# Editing an antibody Fv against a CpXC domain-containing protein

The site on this CpXC domain-containing protein, from a Chloroflexota bacterium, posed a mixed chemical problem. A cysteine-bearing loop presented small nonpolar side chains alongside polar backbone groups, while the nearby strands and helix mixed hydrophobic residues with charges of both signs. A binder had to cover the greasy surfaces without leaving polar groups buried and unpaired. Every structure and binding outcome described here came from computational prediction, not measurement.

Target sequence: MRRESTRVVCGFGHQFETSVYRSANVTRAPELRQAIVSGQFNLTICPVCANESYADVPFLYHDTETSLRVWVYPDRNRHAREEILAKIRRAAVIVNTVLPTDRSGPELIFGLDELRDLIA

Starting Fv: VH: EVQLVESGAEVKKPGASVKVSCKASGYTFTNYFLHWVRQAPGQRLEWMGWIKINSGKTKYSQKFQDRVTITRDTSASTAYMELSSLRSEDTAIYYCARLTEIRITGNIIKVSYEAAYWGQGTLVTVSS VL: QSALTQPASVSGSPGQSITISCTGTSSDIEGYDYLSWFQQHPGKAPKLMLYDVTKRSSGVSSRFSGSKSGNTASLTISGLQAEDEADYYCSSYYFANIEVFGGGTKLTVL

Here is the predicted structure of the unmutated complex.
């Protein structure tokens, strides 16, 4: 699981490139679970003003020990739940042909608060 | 030429505080983060925190956050690290360091690690 | 709370090649390309040798090279010389510019 470059605009309008996770396999990288719990996951620092902000991008939370595989989308996208879910399911058919399909929990949630509640 | 010059060695008793200074020259002081890193004898380098000079905003290691204060005086091009409630295990060399470069590609700002500049280190000895 | 693991010591003879390993987690090594190597002689501040796993800092000899495979980064020094005797630290940063350093490797030139 790899960080990917993304463009962020800080609260003061500075545009910068930073690396974020688009997936978190917490079985392979248990420190990512701790980062999610402590509010450090995908936290960005503006190189101009040091303003901190969460990079609110979609990411996959994956725990193979509990068979939990959950897409986390920004809360602002909640109105598009069914469209997003259809997109996830189309992509999963292509990717999941080699993985067990037995999952626990939801396929899609919105915001880190829901994720923290799910994994607490 | 970038230089970071730290204050001289200090001997302190347990329970005291120490304030180490780091004077910067050869670059625009306010444009950068400045880090503090310590090294106890025979031990690994240990990150303590950073300050973004222009705003004065800081971030501290969880280990030190209750005892460390990092500040700066922009008119003197100098940063400070103060460690309180000293114990014998705080005996170490304390470094200030500029560990990042700011690069602009088009109108996008990016952090680069291509260059690092360290102060000469300040030995702080904590003994009765 | 990531830790970077290095061997405590390595040794080699002049002219030989040696490799120093740095093992971390997927968030430190495999999944992230921001890894540096520092050289430190006794009583001196660290000196940046490599950054971004493979890139040499300005003025660093081409005898120093870096690579990674899986969760392990490696520093290789070819044509070993007496002045290469030093401590070597790998470093990566964690979220929000928090730096993480390896435990260090003492290189002895025999």
């Amino acid at each position: 699981m790899r960080r990917e470059s993304t463009r962020v605009v800080c609260g003061f309008g500075h545009q910068f490139e930073t690396s974020v996770y688009r997936s978190a396999n917490v079985t392979r990288a248990p420190e990512l679970r701790q980062a999610i719990v402590s509010g450090q996951f995908n936290l960005t620092i503006c190189p101009v003003c040091a303003n901190e902000s969460y990079a609110d991008v979609p990411f996959l939370y994956h725990d193979t020990e509990t068979s939990l595989r959950v897409w986390v989308y920004p809360d602002r996208n909640r109105h598009a739940r069914e469209e997003i879910l259809a997109k996830i399911r189309r992509a999963a058919v292509i990717v999941n042909t080699v993985l067990p399909t037995d999952r626990s929990g939801p396929e899609l949630i919105f915001g880190l608060d829901e994720l923290r509640d799910l994994i607490a | 030429e970038v230089q970071l010059v730290e204050s001289g060695a200090e001997v302190k008793k347990p329970g005291a505080s120490v304030k180490v200074s780091c004077k910067a020259s050869g670059y625009t002081f306010t444009n950068y983060f400045l880090h503090w890193v310590r090294q106890a004898p025979g031990q690994r380098l240990e990150w303590m925190g950073w300050i973004k000079i222009n705003s004065g905003k800081t971030k501290y290691s969880q280990k030190f956050q209750d005892r460390v204060t990092i500040t700066r005086d922009t008119s003197a091009s100098t940063a400070y690290m103060e460690l309180s409630s000293l114990r014998s295990e705080d005996t170490a060399i304390y470094y200030c360091a500029r560990l990042t470069e700011i690069r602009i590609t088009g109108n996008i700002i990016k952090v680069s690690y291509e260059a690092a500049y360290w102060g000469q280190g300040t030995l702080v000895t904590v003994s009765s | 709370q990531s830790a970077l693991t290095q061997p405590a010591s390595v040794s080699g003879s002049p002219g030989q090649s040696i490799t120093i390993s740095c093992t971390g987690t997927s968030s430190d090594i495999e999944g992230y390309d921001y890894l540096s190597w520092f050289q430190q002689h006794p009583g001196k501040a660290p000196k940046l040798m490599l950054y971004d796993v493979t890139k040499r800092s300005s003025g660093v000899s081409s005898r120093f090279s870096g690579s990674k495979s899986g969760n392990t980064a490696s520093l290789t020094i070819s044509g070993l010389q007496a002045e290469d005797e030093a401590d070597y630290y790998c470093s990566s940063y964690y979220f929000a510019n928090i730096e993480v350093f390896g435990g260090g490797t003492k290189l002895t030139v025999l």

Binder residues are marked HC (heavy chain) or LC (light chain), and unmarked residues belong to the target. Numbering runs sequentially along each chain. Each step was compared with the parent, the best design up to that point.

## 1. HC K52L and HC K110H

With HC K52L and HC K110H, the design ranked worse, and neither edit was kept. In CDR-H2, HC K52 had hydrogen-bonded to the backbone of target V48 and rested against V48 and A50. Leucine touched C49 and A50, but its side chain had no donor to offer. In CDR-H3, HC H110 met E17 as the lysine had.

The HC S55 hydrogen bond to C49 and the LC E30 salt bridge to R28 also disappeared. Lost polar contacts were a plausible cause, although the edits were not separated.

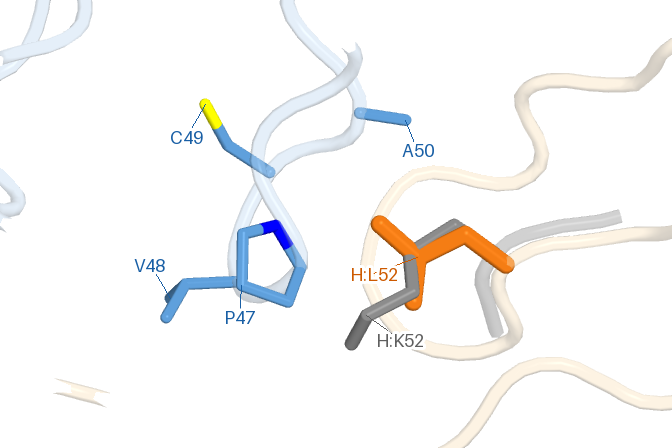
HC K52L is shown with the old side chain in gray, the new one in orange, and target P47, V48, C49 and A50 in blue. These views use one predicted model apiece and draw its polar contacts as dashes; the text goes by what most predictions agree on, which may be fewer bonds.

## 2. HC K57M and LC E30Y

Predicted affinity decreased sharply with HC K57M and LC E30Y, so the parent stayed. HC K57 in CDR-H2 had lain against target A50, and LC E30 in CDR-L1 had formed a salt bridge with R28. Each edit removed a charge, and tyrosine could not reproduce that ion pair. The variant could not be placed reliably on the target, leaving each edit's share unknown.

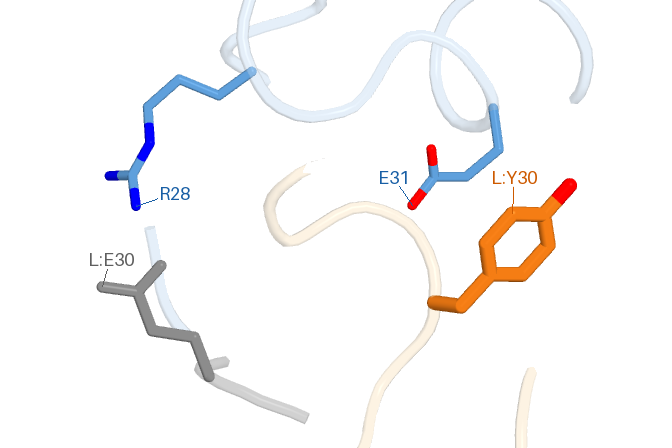
LC E30Y is overlaid on the parent's pose beside target R28 and E31.

## 3. HC F33L

HC F33L made the design far less likely to bind, by the model, and was discarded. The CDR-H1 phenylalanine had covered target I45, P47 and A50, a nonpolar patch around the cysteine loop. No dependable binding geometry emerged for leucine. Hydrophobicity alone seemed insufficient, perhaps because a smaller, branched side chain could not match a flat ring lying against proline.

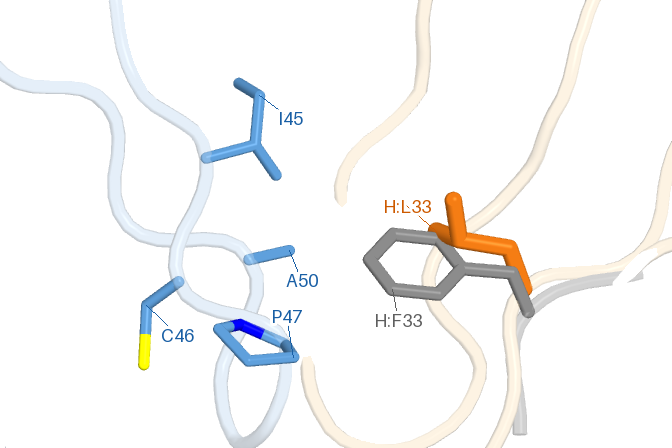
HC F33L is superimposed on the parent's pose with target I45, C46, P47 and A50.

## 4. LC F95G

The LC F95G variant ranked far worse and was dropped. From CDR-L3, LC F95 had contacted target Y21 and the helical residues L32 and A35. Glycine removed the whole side chain and allowed more backbone freedom. The model found no convincing complex, consistent with the loss of a hydrophobic anchor.

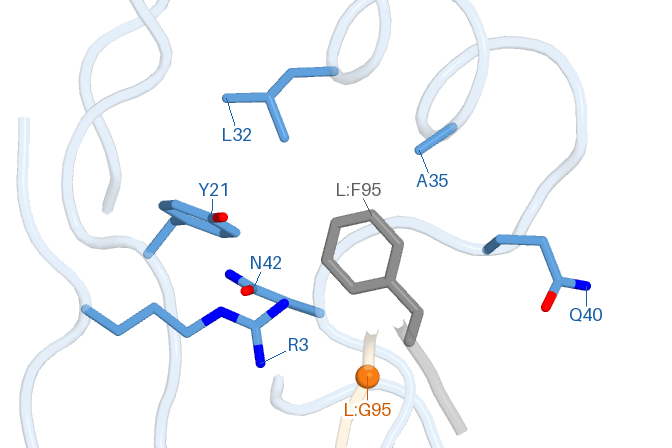
LC F95G is laid onto the parent's pose among target R3, Y21, L32, A35, Q40 and N42.

## 5. HC F33W and LC S26G

Combining HC F33W with LC S26G caused a large decrease in predicted affinity, and the parent was retained. HC F33 had fitted against target I45, P47 and A50, whereas LC S26 in CDR-L1 had only grazed M1, R28 and E31. The variant's placement was too uncertain to read. Since leucine had also fared badly, the patch may have suited phenylalanine's particular size, though a glycine-loosened CDR-L1 could have contributed.

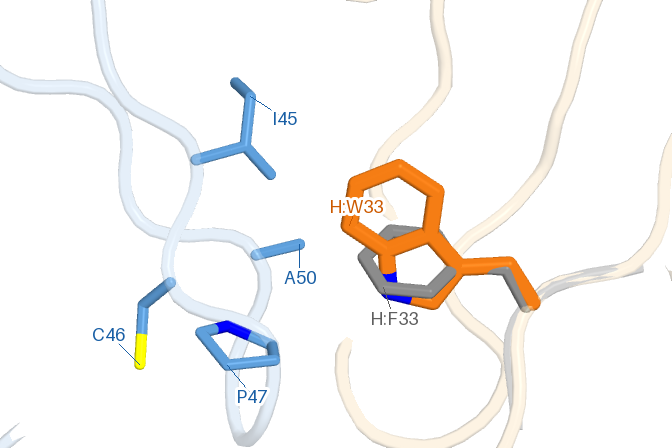
HC F33W is overlaid on the parent's pose near target I45, C46, P47 and A50.

## 6. HC I108P

HC I108P ranked far below the parent and was not carried forward. The CDR-H3 isoleucine had lain along target R7, Q15 and F16, while its neighbour HC I109 made backbone hydrogen bonds with Q15 and E17. Proline restricts backbone geometry and may have disturbed this strand-like pairing, but there was no trustworthy pose to confirm it.

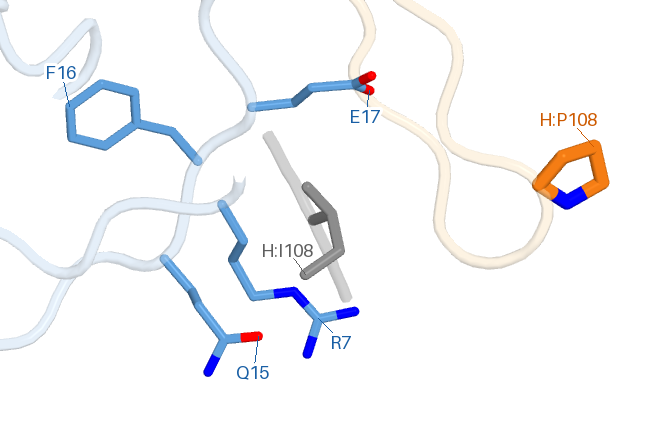
HC I108P is placed on the parent's pose alongside target R7, Q15, F16 and E17.

## 7. LC D33L

By the model, binding became much less likely with LC D33L, which was set aside. LC D33 in CDR-L1 had formed a salt bridge with target R2. The variant had no well-defined position on the target. Putting a nonpolar group beside the arginine probably sacrificed a useful attraction.

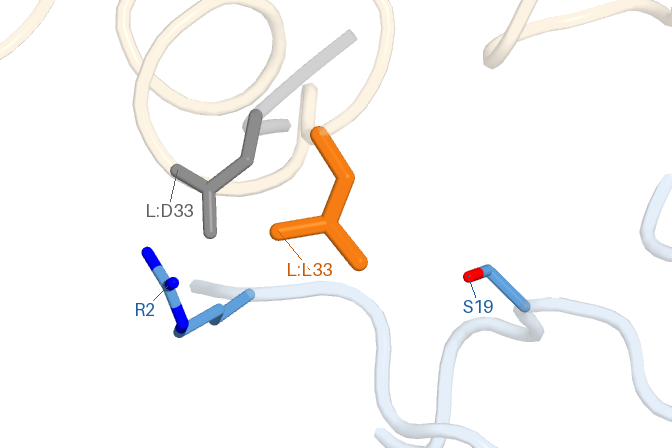
LC D33L is superimposed on the parent's pose with target R2 and S19.

## 8. HC K57R and LC S27N

Together, HC K57R and LC S27N ranked far worse, leaving the parent unchanged. HC K57 had touched target A50, and LC S27 in CDR-L1 had sat against E31 and hydrogen-bonded to it. Arginine preserved the charge and asparagine could still donate a hydrogen bond, although both were bulkier. With no reliable complex to inspect, the contacts did not explain so large a loss.

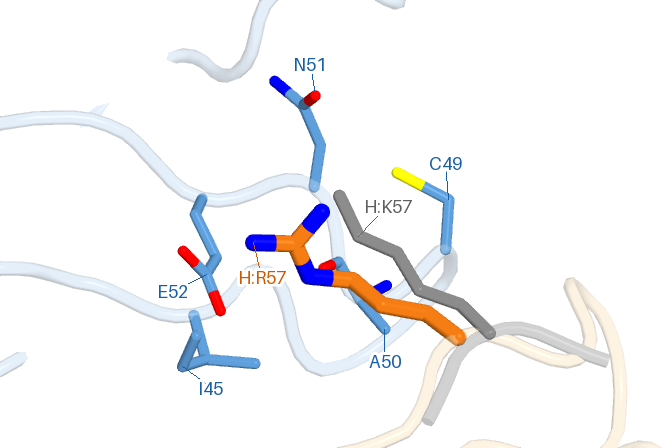
HC K57R is laid onto the parent's pose near target I45, C49, A50, N51 and E52.

## 9. LC D33N and LC A96V

LC D33N with LC A96V greatly decreased predicted affinity, and both were dropped. Asparagine kept roughly the shape of LC D33 but lacked the charge that had paired with target R2. In CDR-L3, valine added bulk where LC A96 had met I45. No credible pose resulted. Both replacements of LC D33 pointed to a role for its charge, though crowding by valine remained possible here.

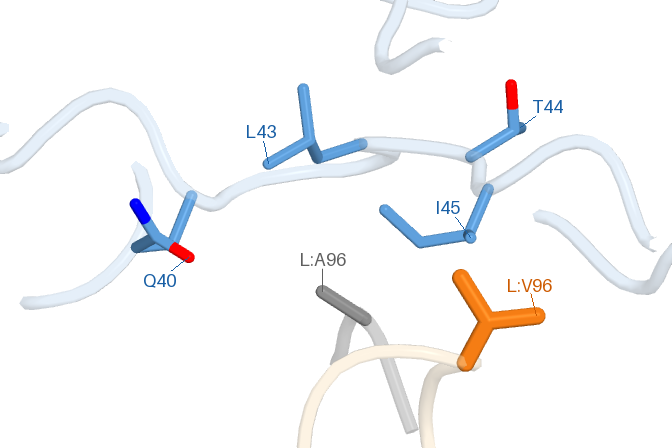
LC A96V is overlaid on the parent's pose with target Q40, L43, T44 and I45.

## 10. HC I102L

HC I102L left the ranking about the same and was not adopted. At this CDR-H3 position, isoleucine and leucine each only brushed target P47, so exchanging the isomers plausibly mattered little. Elsewhere, LC S26 gained contact with A29, and LC F95 with Q40 and F41, without evident benefit.

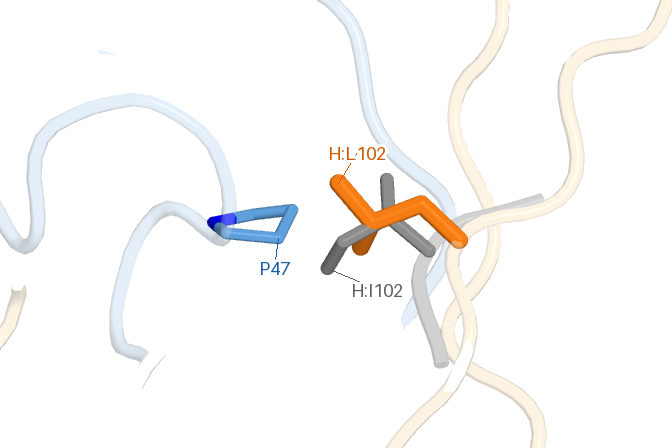
HC I102L is shown beside target P47.

## 11. LC F95N

A steep decrease in predicted affinity followed LC F95N, and the parent stood. Where phenylalanine had covered target Y21, L32 and A35, asparagine only skimmed R3 and L43. The HC K52 hydrogen bond to V48 and the HC K110 contact with E17 were lost too. Together with the glycine result, this suggested that the patch needed a large nonpolar partner.

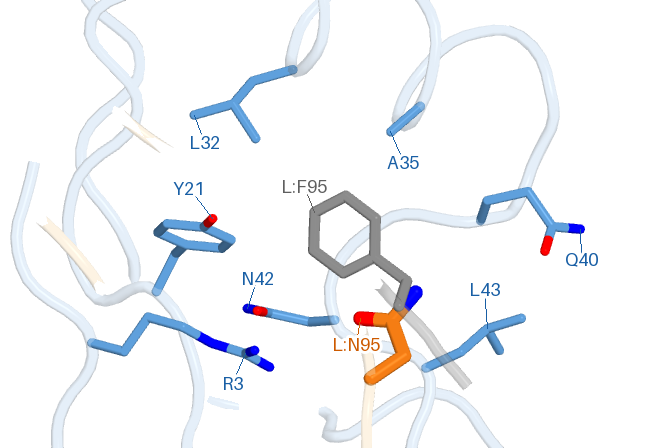
LC F95N is shown among target R3, Y21, L32, A35, Q40, N42 and L43.

## 12. HC K52H and LC N97L

The design carrying HC K52H and LC N97L ranked better and became the parent. HC K52 had hydrogen-bonded to the backbone of target V48. Histidine bonded to the backbones of both P47 and V48 while resting on C49 and A50, so its compact polar ring may have suited the loop. In CDR-L3, LC L97 made only glancing contact with I45, like the asparagine before it.

LC F95 gained contacts with Q40, F41 and N42. Meanwhile, HC F33 and HC W50 lost contact with A50, and HC N54 lost its hydrogen bond to V48. Neither edit was tested alone, so the gain belonged to the pair.

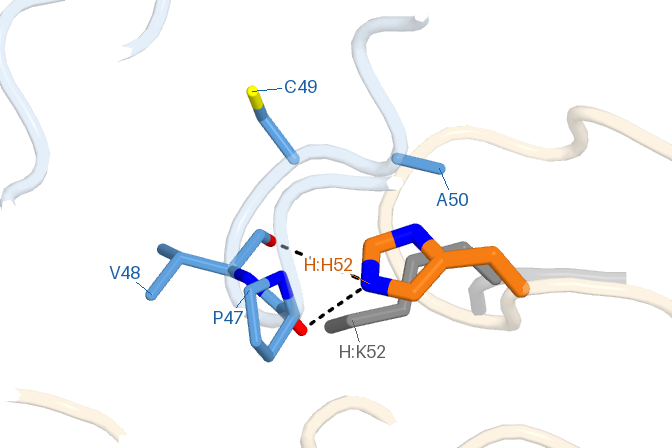
HC K52H is shown with target P47, V48, C49 and A50.

## 13. HC I109Y

Predicted affinity increased with HC I109Y, which joined HC K52H and LC N97L in the parent. The CDR-H3 tyrosine kept the backbone hydrogen bonds to target Q15 and E17 and the contacts with F16 and V48. It gave up P47, against which HC I102 now settled. An aromatic ring may have fitted better beside F16, but the contacts alone did not establish why the design improved.

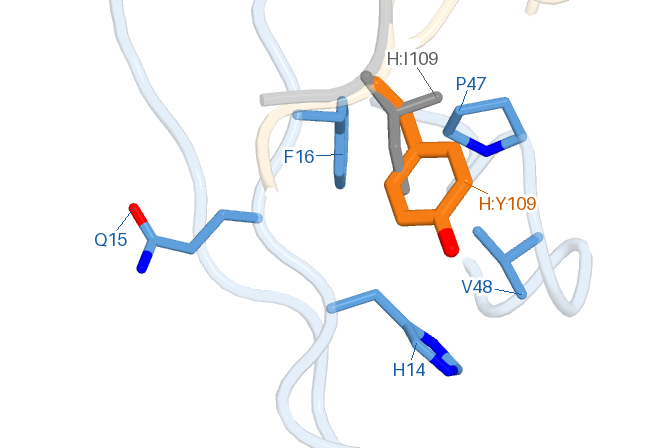
HC I109Y is shown near target H14, Q15, F16, P47 and V48.

## 14. HC I108V and LC Y32H

With HC I108V and LC Y32H, the design was about as likely to bind as its parent, by the model, and neither edit was kept. Valine preserved the contacts with target R7, Q15 and F16, perhaps because, unlike proline, it shared isoleucine's preference for an extended backbone. In CDR-L1, LC Y32 had no consistent partner in this parent, whereas histidine leaned on R3.

LC S27 and LC E30 gained hydrogen bonds to E31 and R2, respectively, and LC D28 no longer sat close to the like-charged E31. These changes brought no clear net gain.

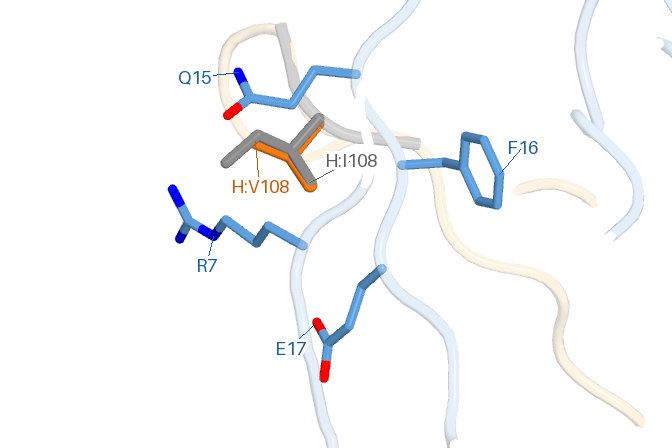
HC I108V is shown alongside target R7, Q15, F16 and E17.

## 15. LC G31D and LC Y94G

LC G31D and LC Y94G left predicted affinity essentially unchanged, so the parent remained. In CDR-L1, LC G31 had hardly reached target M1, R2 and R3. Aspartate contacted M1, hydrogen-bonded to Y21, paired backbone to backbone with R3 and formed a salt bridge with R28. In CDR-L3, glycine lost the hydrogen bond from LC Y94 to the E31 backbone.

Among other shifts, HC K110 gained a salt bridge with E17, while LC Y93 lost its bond to R3 and LC F95 its contact with L32. Gains and losses may have cancelled.

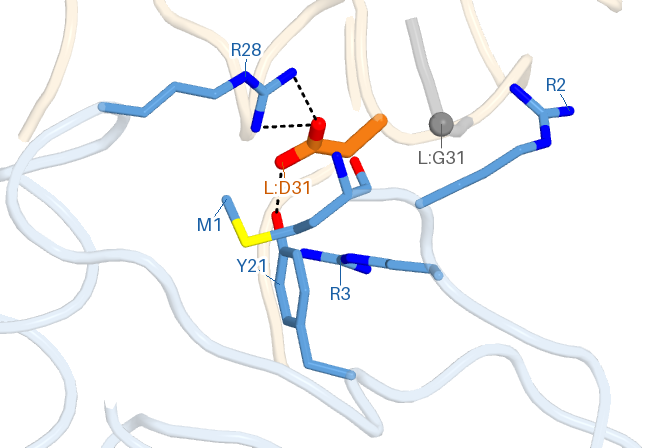
LC G31D is shown with target M1, R2, R3, Y21 and R28.

## The final design

The best design came from step 13 and carried HC K52H, HC I109Y and LC N97L. It ranked better than the start, and its interface was predicted with moderate confidence.

Final Fv: VH: EVQLVESGAEVKKPGASVKVSCKASGYTFTNYFLHWVRQAPGQRLEWMGWIHINSGKTKYSQKFQDRVTITRDTSASTAYMELSSLRSEDTAIYYCARLTEIRITGNIYKVSYEAAYWGQGTLVTVSS VL: QSALTQPASVSGSPGQSITISCTGTSSDIEGYDYLSWFQQHPGKAPKLMLYDVTKRSSGVSSRFSGSKSGNTASLTISGLQAEDEADYYCSSYYFALIEVFGGGTKLTVL

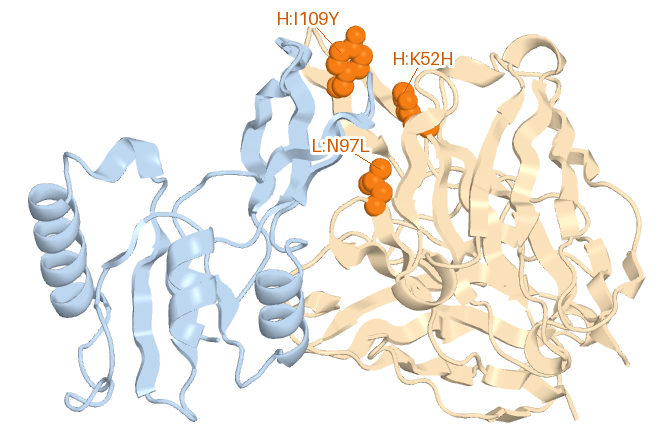
The whole final complex is shown with the target in pale blue, the binder in pale orange and the side chains that differ from the start as orange spheres.

## What the predictions favored

At the target's cysteine loop, the predictions favored phenylalanine at HC 33 over I45 and P47, and a hydrogen-bond donor at HC 52 facing the backbone. Histidine did best there, in company with LC L97. Along target Q15 to E17, they favored backbone pairing through HC 109, with tyrosine preferred to isoleucine, and a β-branched residue at HC 108. On the light chain, they favored a large nonpolar ring at LC 95 against Y21, L32 and A35, and probably an acid at LC 33, although its starting salt bridge to R2 was absent from the final model.

The clearest things to avoid were a small or polar residue at LC 95, proline at HC 108, and leucine at HC 33 or LC 33. Tryptophan at HC 33 and replacements of HC K57, LC S27 or LC E30 also warranted caution, though only on the evidence of paired edits. Extra contacts around CDR-L1 did not reliably increase predicted affinity.